Student: Which surface of the flagellar assembly factor FliW does this minibinder cover?

The target is: MTDVTIESKPYGTVTVQEKQLIHFPAGLFGFERFRRYALLDAVHKPFLWLQSLEDRELAFILVNPYLVESRYELDIDPEDLAEIGKPDFDDLLVFAIVTIAREGDDRRATCNLQGPLIVNRRDRLGRQAISLDSRWGLQHSLLGKG

The starting binder is: RIKLMVLRGKKKSEAREKLAEVLRFVFENFGGIKELPFKLAVADAREAEDGKTYEARILIEAIKESKEFRELVEKVREVNR

A model of the two together, with the target as the first chain:
């Protein structure tokens, strides 16, 4: 088991295991040049951080979409799975990117159910896919109007 | 087209029972079909990231659009209610 030291936005310098390092060959939408990331636990379940290894100030908050929308169904082109090595089912992880916005003194959290991240944890490859299911939008409210 | 669906329960046995009901439906309704228009993979129930619920997962890959694919998806939705 090999540990790697990285610089992270939420925690500063941290040590992670190699299995937490994920390569995104095509990057993320709008951030295509950043391709190497680490998955980090967040303080609050069920969230995680996706920390860029190439820019310590670039990190995304992720959530399991099945925990925030009970009717969620991943619905994607098989080519998106092929691009991450056609993982065995037990090795497939699914995430939605969370956006936190300030509206006056309130904070509102949404997540991108239309552009889910899929990760092959065995081969450590990831990709942002596009949902074929028109029900899922870019700004799905996580806590209603909370 | 690939669809990943989750069967959730507050107890592990509940999620497993939902998965068993879907699999029974598949055997009873599609067991005689020589060339199924979809592929199916399942993952047994495990604790979800919230630490409170359990999830079984079903992956359905459509080989071609078919009534069998739609019927399976609707059955999973029904069981998950």
């Amino acid at each position: 088991m090999t540990d790697v030291t990285i610089e992270s936005k939420p925690y500063g310098t941290v040590t992670v295991q190699e299995k937490q390092l994920i390569h995104f060959p095509a990057g993320l939408f709008g951030f295509e040049r950043f391709r190497r990331y680490a998955l980090l636990d967040a303080v609050h379940k069920p969230f995680l951080w996706l920390q860029s290894l190439e820019d310590r100030e670039l990190a995304f908050i992720l959530v399991n979409p099945y925990l925030v929308e009970s009717r969620y169904e991943l619905d994607i082109d098989p080519e998106d799975l092929a691009e991450i090595g056609k993982p065995d089912f037990d090795d497939l992880l699914v995430f939605a990117i969370v956006t936190i916005a300030r509206e006056g003194d309130d904070r509102r959290a949404t997540c991108n159910l239309q552009g889910p991240l899929i990760v092959n944890r065995r081969d450590r490859l990831g990709r942002q896919a596009i949902s074929l299911d028109s029900r899922w939008g870019l700004q799905h409210s996580l806590l209603g109007k909370g | 087209r690939i669809k990943l669906m989750v069967l959730r329960g507050k107890k592990k046995s509940e999620a497993r029972e939902k998965l068993a009901e879907v699999l029974r439906f598949v055997f009873e309704n599609f067991g005689g079909i020589k060339e199924l228009p979809f592929k199916l993979a399942v993952a047994d129930a495990r604790e979800a990231e919230d630490g409170k619920t359990y999830e079984a997962r079903i992956l359905i890959e459509a080989i071609k659009e078919s009534k069998e694919f739609r019927e399976l998806v609707e059955k999973v939705r029904e069981v998950n209610r």

Tutor: It covers a hydrophobic patch formed by FliW's Tyr66, Leu67, Leu74, Leu81 and Phe89, bordered by acidic Glu73, Asp75 and Asp90. The binder's first strand pairs with the target backbone at Leu74 and Ile76. All structures and outcomes here are computed rather than measured.

Student: With the start as our reference, what does the binder mutant R8M+L59M do?

Tutor: Arg8, in strand 1, hydrogen-bonds to target Tyr66's backbone and touches Leu67; Leu59, in strand 3, touches target Phe89. The pair is expected to help and becomes the reference. Met8 lies against target Tyr66 and Leu67, while Met59 adds target Leu81. Flexible nonpolar chains probably suit these greasy surfaces, though neither substitution earns separate credit.

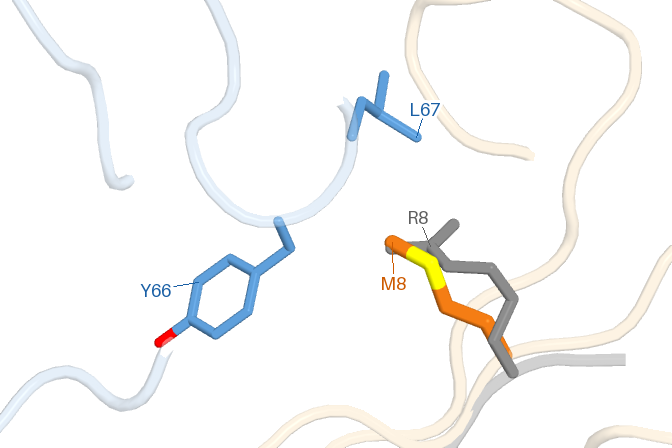
R8M beside target Tyr66 and Leu67, with the old side chain gray, the new orange and target residues blue. Here and below, any dashes link polar atoms that lie close in one sampled model; the text counts only contacts that most of the models share.

Student: What about E49Q+D50I?

Tutor: In a binder loop, Glu49 hydrogen-bonds to target Asn64, and Asp50 rests on target Leu67. Replacing both is expected to hurt greatly. No reliable binding arrangement emerges, so contacts cannot explain why.

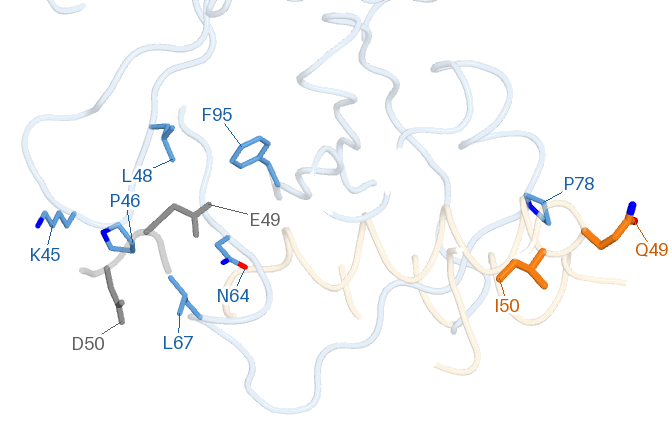
E49Q+D50I overlaid on the reference pose, near target Asn64 and Leu67.

Student: And M8F+R57F?

Tutor: Met8 covers target Tyr66 and Leu67; Arg57, in strand 3, touches target Phe89 and hydrogen-bonds to Leu92's backbone. This mutant is expected to hurt. Its placement is uncertain, but phenylalanine's side chain cannot supply that hydrogen bond.

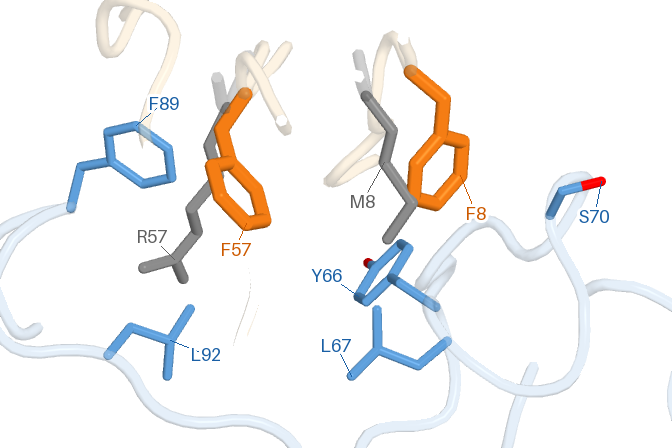
M8F+R57F with target Tyr66, Leu67, Phe89 and Leu92.

Student: Suppose we take M8F+V76I instead?

Tutor: Unlike Met8, Val76 in helix 2 has no steady target contact. This too is expected to hurt, with no dependable pose. Suspicion falls on the shared M8F, without proof.

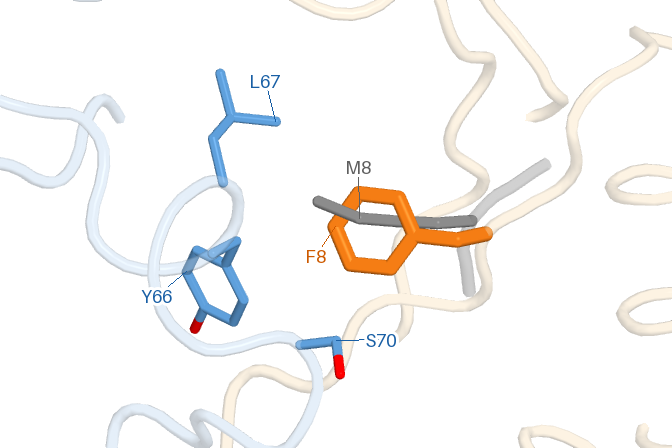
M8F beside target Tyr66, Leu67 and Ser70.

Student: How does E49W+E55S fare?

Tutor: Binder Glu49 and Glu55, the latter in strand 3, both hydrogen-bond to target Asn64. The substitutions are expected to hurt badly. The binder cannot be placed reliably; losing Glu49 is one possible cause.

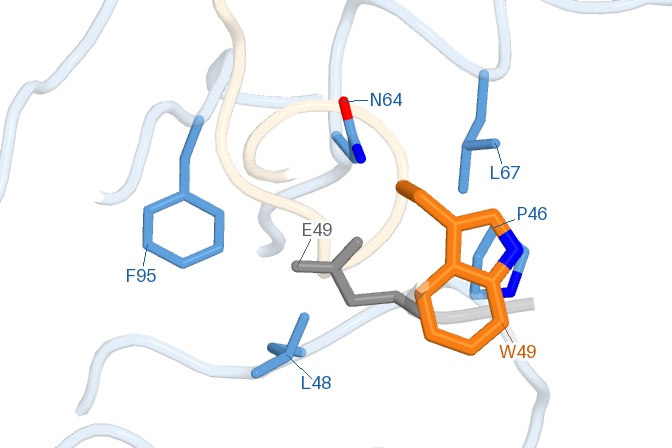
E49W overlaid on the reference pose, near target Pro46, Leu48 and Asn64.

Student: What happens with L4M+F27E?

Tutor: Leu4, in strand 1, sits among target Tyr66, Leu74 and Phe89; Phe27, in helix 1, makes no lasting target contact. Together they are expected to help greatly, giving a new reference. Met4 keeps the same partners and backbone bonds, and binder Ile2 gains packing against target Ile76. Methionine may fit more comfortably, but these small shifts hardly explain the gain, and Glu27 may contribute.

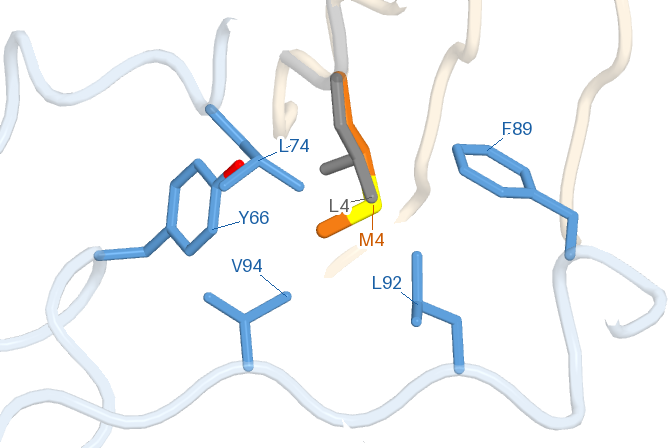
L4M among target Tyr66, Leu74 and Phe89.

Student: What of A41Y+R81N?

Tutor: Ala41, in strand 2, grazes target Phe89, while the binder's terminal Arg81 has no steady partner. The combination is expected to hurt. Tyr41 packs against target Phe89, but binder Ile2 loses its packing with target Ile76. Which substitution is responsible is unclear.

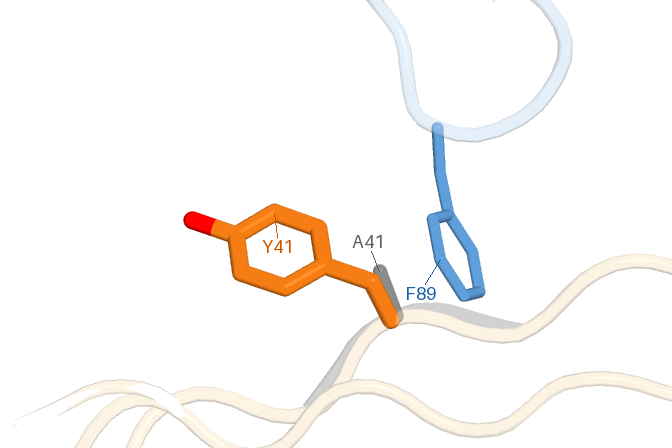
A41Y beside target Phe89.

Student: And I2M+E49V?

Tutor: Ile2, in strand 1, pairs with target Ile76 and touches Pro78 and Leu81; Glu49 bonds to target Asn64. Changing them is expected to hurt severely. No trustworthy pose results, as in the earlier mutants lacking Glu49.

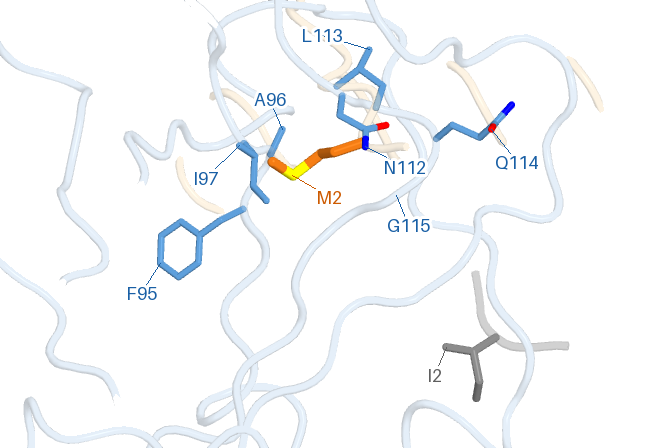
I2M overlaid on the reference pose, with target Phe95, Ile97 and Leu113.

Student: What does D50K+E55N do?

Tutor: Asp50 contacts target Leu67, and Glu55 bonds to target Asn64. This pair is expected to hurt greatly. Reversing the loop residue's charge might be the trouble, but there is no credible pose to check.

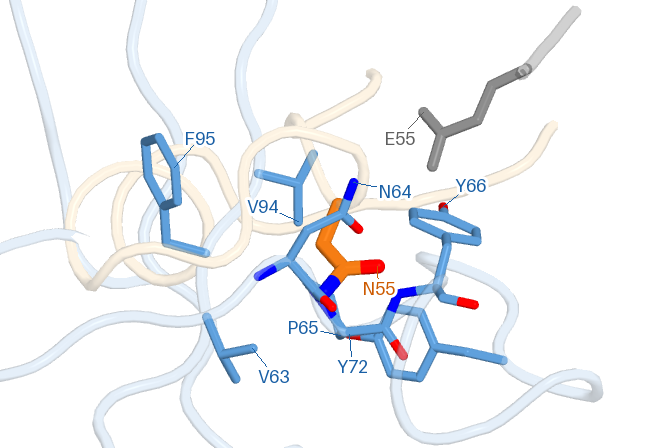
E55N overlaid on the reference pose, near target Asn64, Pro65 and Tyr66.

Student: How about V6G+E55A?

Tutor: Val6, in strand 1, leans on target Tyr66, and Glu55 has its bond to target Asn64. The mutant is expected to hurt badly, leaving the placement unresolved. Glycine removes a packing side chain and may loosen the strand.

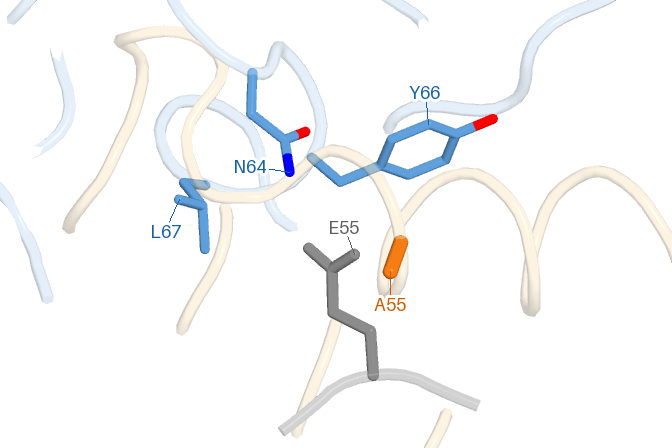
E55A overlaid on the reference pose, near target Asn64, Tyr66 and Leu67.

Student: And K3H+E49L?

Tutor: Lys3, in strand 1, forms salt bridges with target Glu73 and Asp75; Glu49 meets target Asn64. These substitutions are expected to hurt severely. The pose is uncertain, though mostly neutral histidine would replace lysine poorly, and Glu49 is gone again.

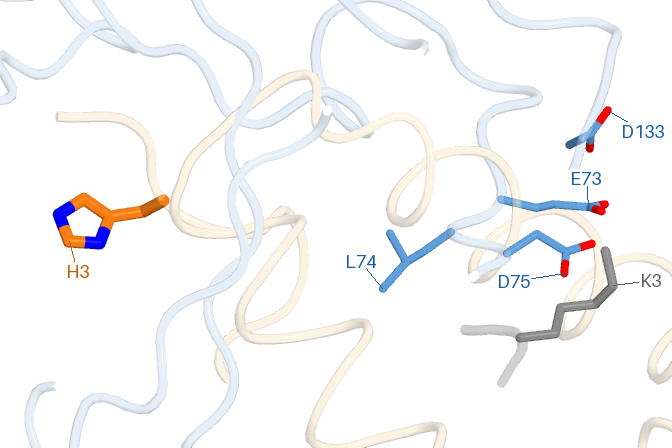
K3H overlaid on the reference pose, near target Glu73 and Asp75.

Student: What follows from M4R+M8W?

Tutor: Both methionines touch target Tyr66, within the hydrophobic patch. Replacing them is expected to hurt greatly. Arg4 hydrogen-bonds to target Leu92's backbone but stops packing against Tyr66, and Trp8 adds a bond to target Ser70's backbone. Burying arginine's charge may cost more than the new bonds repay.

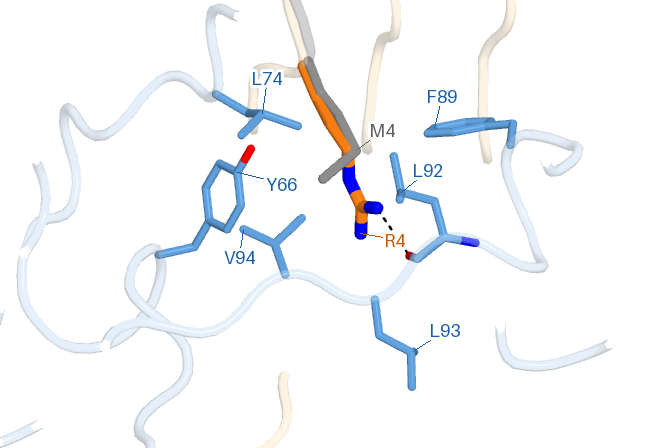
M4R among target Tyr66, Leu74, Phe89 and Leu92.

Student: What about E55A+I63K?

Tutor: Glu55 bonds to target Asn64; Ile63, in a binder loop, has no steady target contact. The pair is expected to help, so it becomes the reference. Neither new residue holds onto the target, leaving the gain unexplained. Glu55's bond appears dispensable, which points toward V6G as the problem in V6G+E55A.

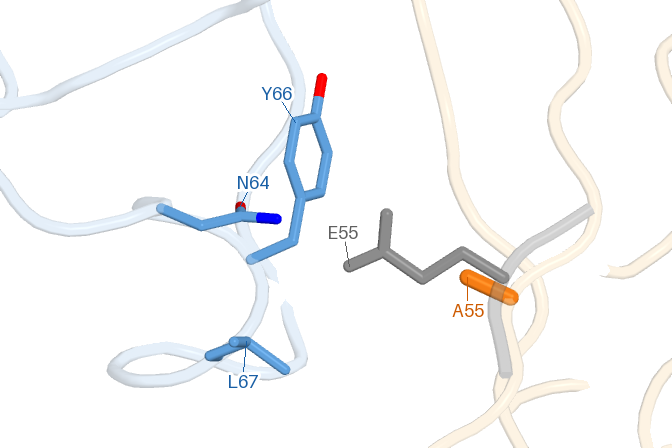
E55A near target Asn64, Tyr66 and Leu67.

Student: How does M8R+A62P do?

Tutor: Met8 lies on target Tyr66 and Leu67, while Ala62, in strand 3, lacks a regular partner. This mutant is expected to hurt badly. Arg8 only brushes those residues, and binder Ala48 and Thr53 lose target Leu67. Poorer packing is plausible, and proline may also distort the strand.

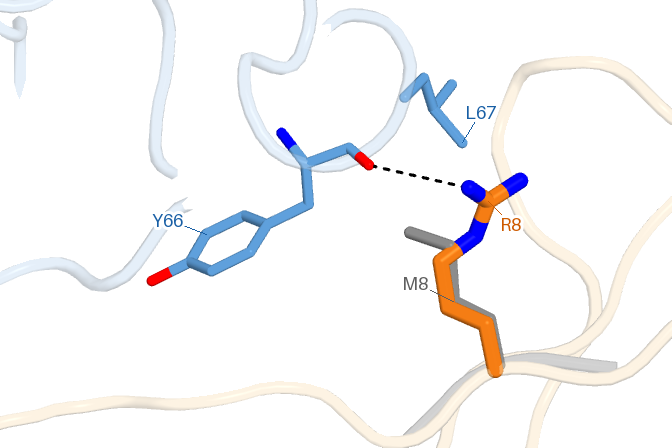
M8R beside target Tyr66 and Leu67.

Student: And A41Y+A43S?

Tutor: Both strand 2 alanines now touch target Phe89. The substitutions are expected to help and are carried into the reference. Both new residues keep that contact, Ser43 hydrogen-bonds to target Asp90, and binder Met4 reaches target Val94. Serine may suit the patch's polar rim. A41Y appeared earlier in an unfavorable mutant, so its company seems to matter.

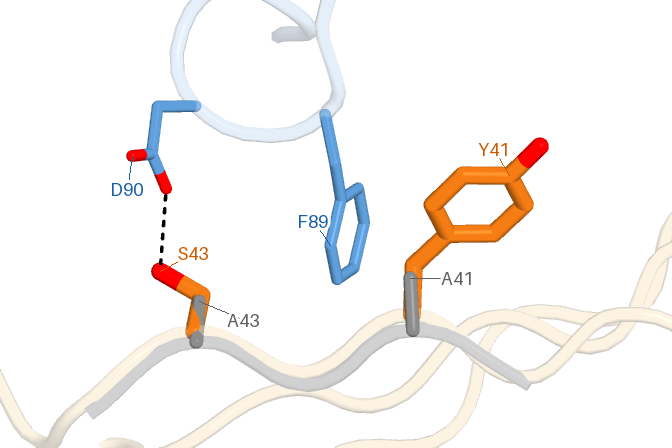
A41Y+A43S beside target Phe89 and Asp90.

Student: What does M8R+S43A give?

Tutor: Met8 covers target Tyr66 and Leu67, and Ser43 bonds to target Asp90. Reverting both is expected to hurt. That bond disappears and Arg8 makes only glancing contact; a new salt bridge from binder Arg57 to target Asp90 apparently cannot compensate.

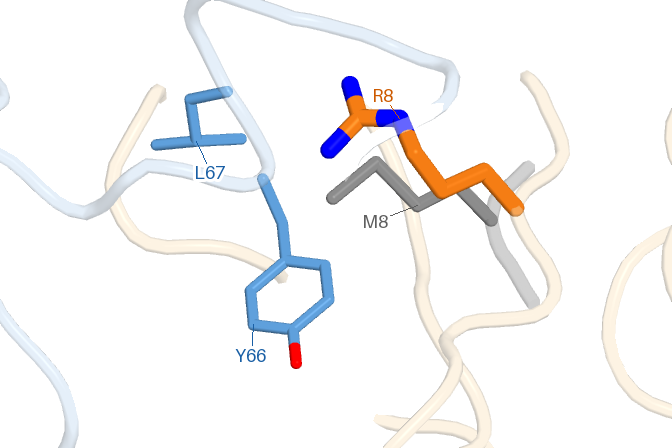
M8R with target Tyr66 and Leu67.

Student: What about M8F+M59F?

Tutor: Met8 has those same partners, and Met59 spans target Leu81 and Phe89. Two phenylalanines are expected to hurt greatly. They additionally reach target Ser70 and Leu92, respectively, but binder Met4 loses target Phe89 and Val94. The rigid rings probably disturb neighboring packing.

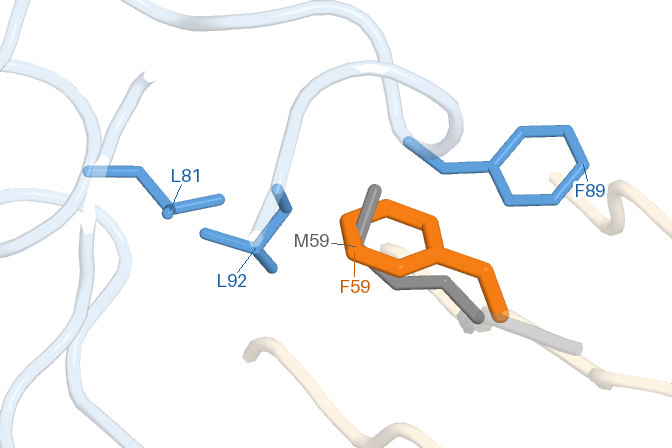
M59F among target Leu81, Phe89 and Leu92.

Student: And K3S+M59L?

Tutor: Lys3 pairs with target Glu73 and Asp75, and Met59 with target Leu81 and Phe89. The change is expected to hurt severely. Ser3 offers only a hydrogen bond to target Asp75, and Leu59 misses target Leu81. Lost charge pairing and shorter reach could both contribute.

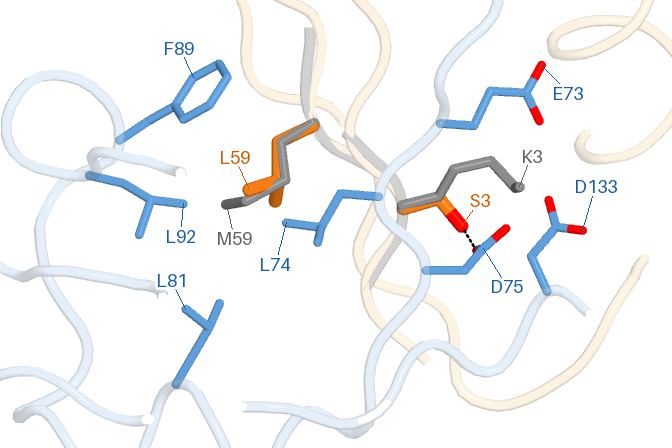
K3S+M59L with target Glu73, Asp75, Leu81 and Phe89.

Student: Which design comes out best overall?

Tutor: The one carrying L4M+R8M+F27E+A41Y+A43S+E55A+L59M+I63K. Together these are expected to help greatly relative to the start, and the interface is predicted with confidence.

Its sequence is: RIKMMVLMGKKKSEAREKLAEVLRFVEENFGGIKELPFKLYVSDAREAEDGKTYAARIMIEAKKESKEFRELVEKVREVNR

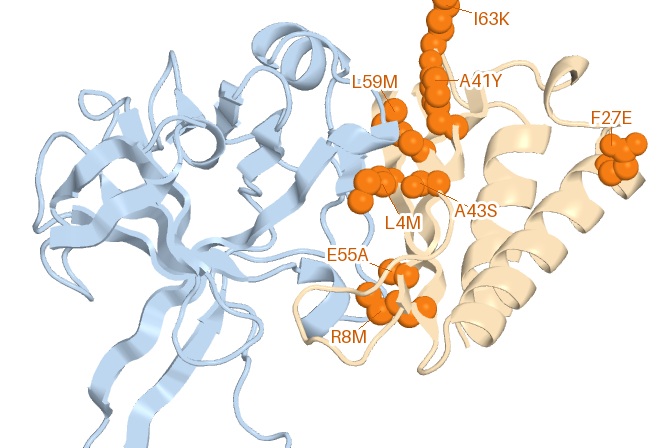
The final complex, with the target pale blue, the binder pale orange and side chains that differ from the start as orange spheres.

Student: So what does FliW want from a binder?

Tutor: The predictions favor a paired first strand with nonpolar side chains: binder Ile2 against target Ile76, Pro78 and Leu81, Met4 among target Tyr66, Leu74 and Phe89, Val6 on target Tyr66, and Met8 over target Tyr66 and Leu67. Flexible Met59 completes the patch across target Leu81 and Phe89.

At the rim, they favor polar partners: binder Lys3 for target Glu73 and Asp75, Ser43 for target Asp90, Arg57 for the target backbone, and an acidic loop keeping Glu49 by target Asn64 and Asp50 by target Leu67.

They disfavor mutants with arginine at binder positions 4 or 8, aromatic rings at 8, 57 or 59, glycine or proline in the strands, or a replacement for Glu49. Because substitutions come in pairs, each single-position preference remains an inference.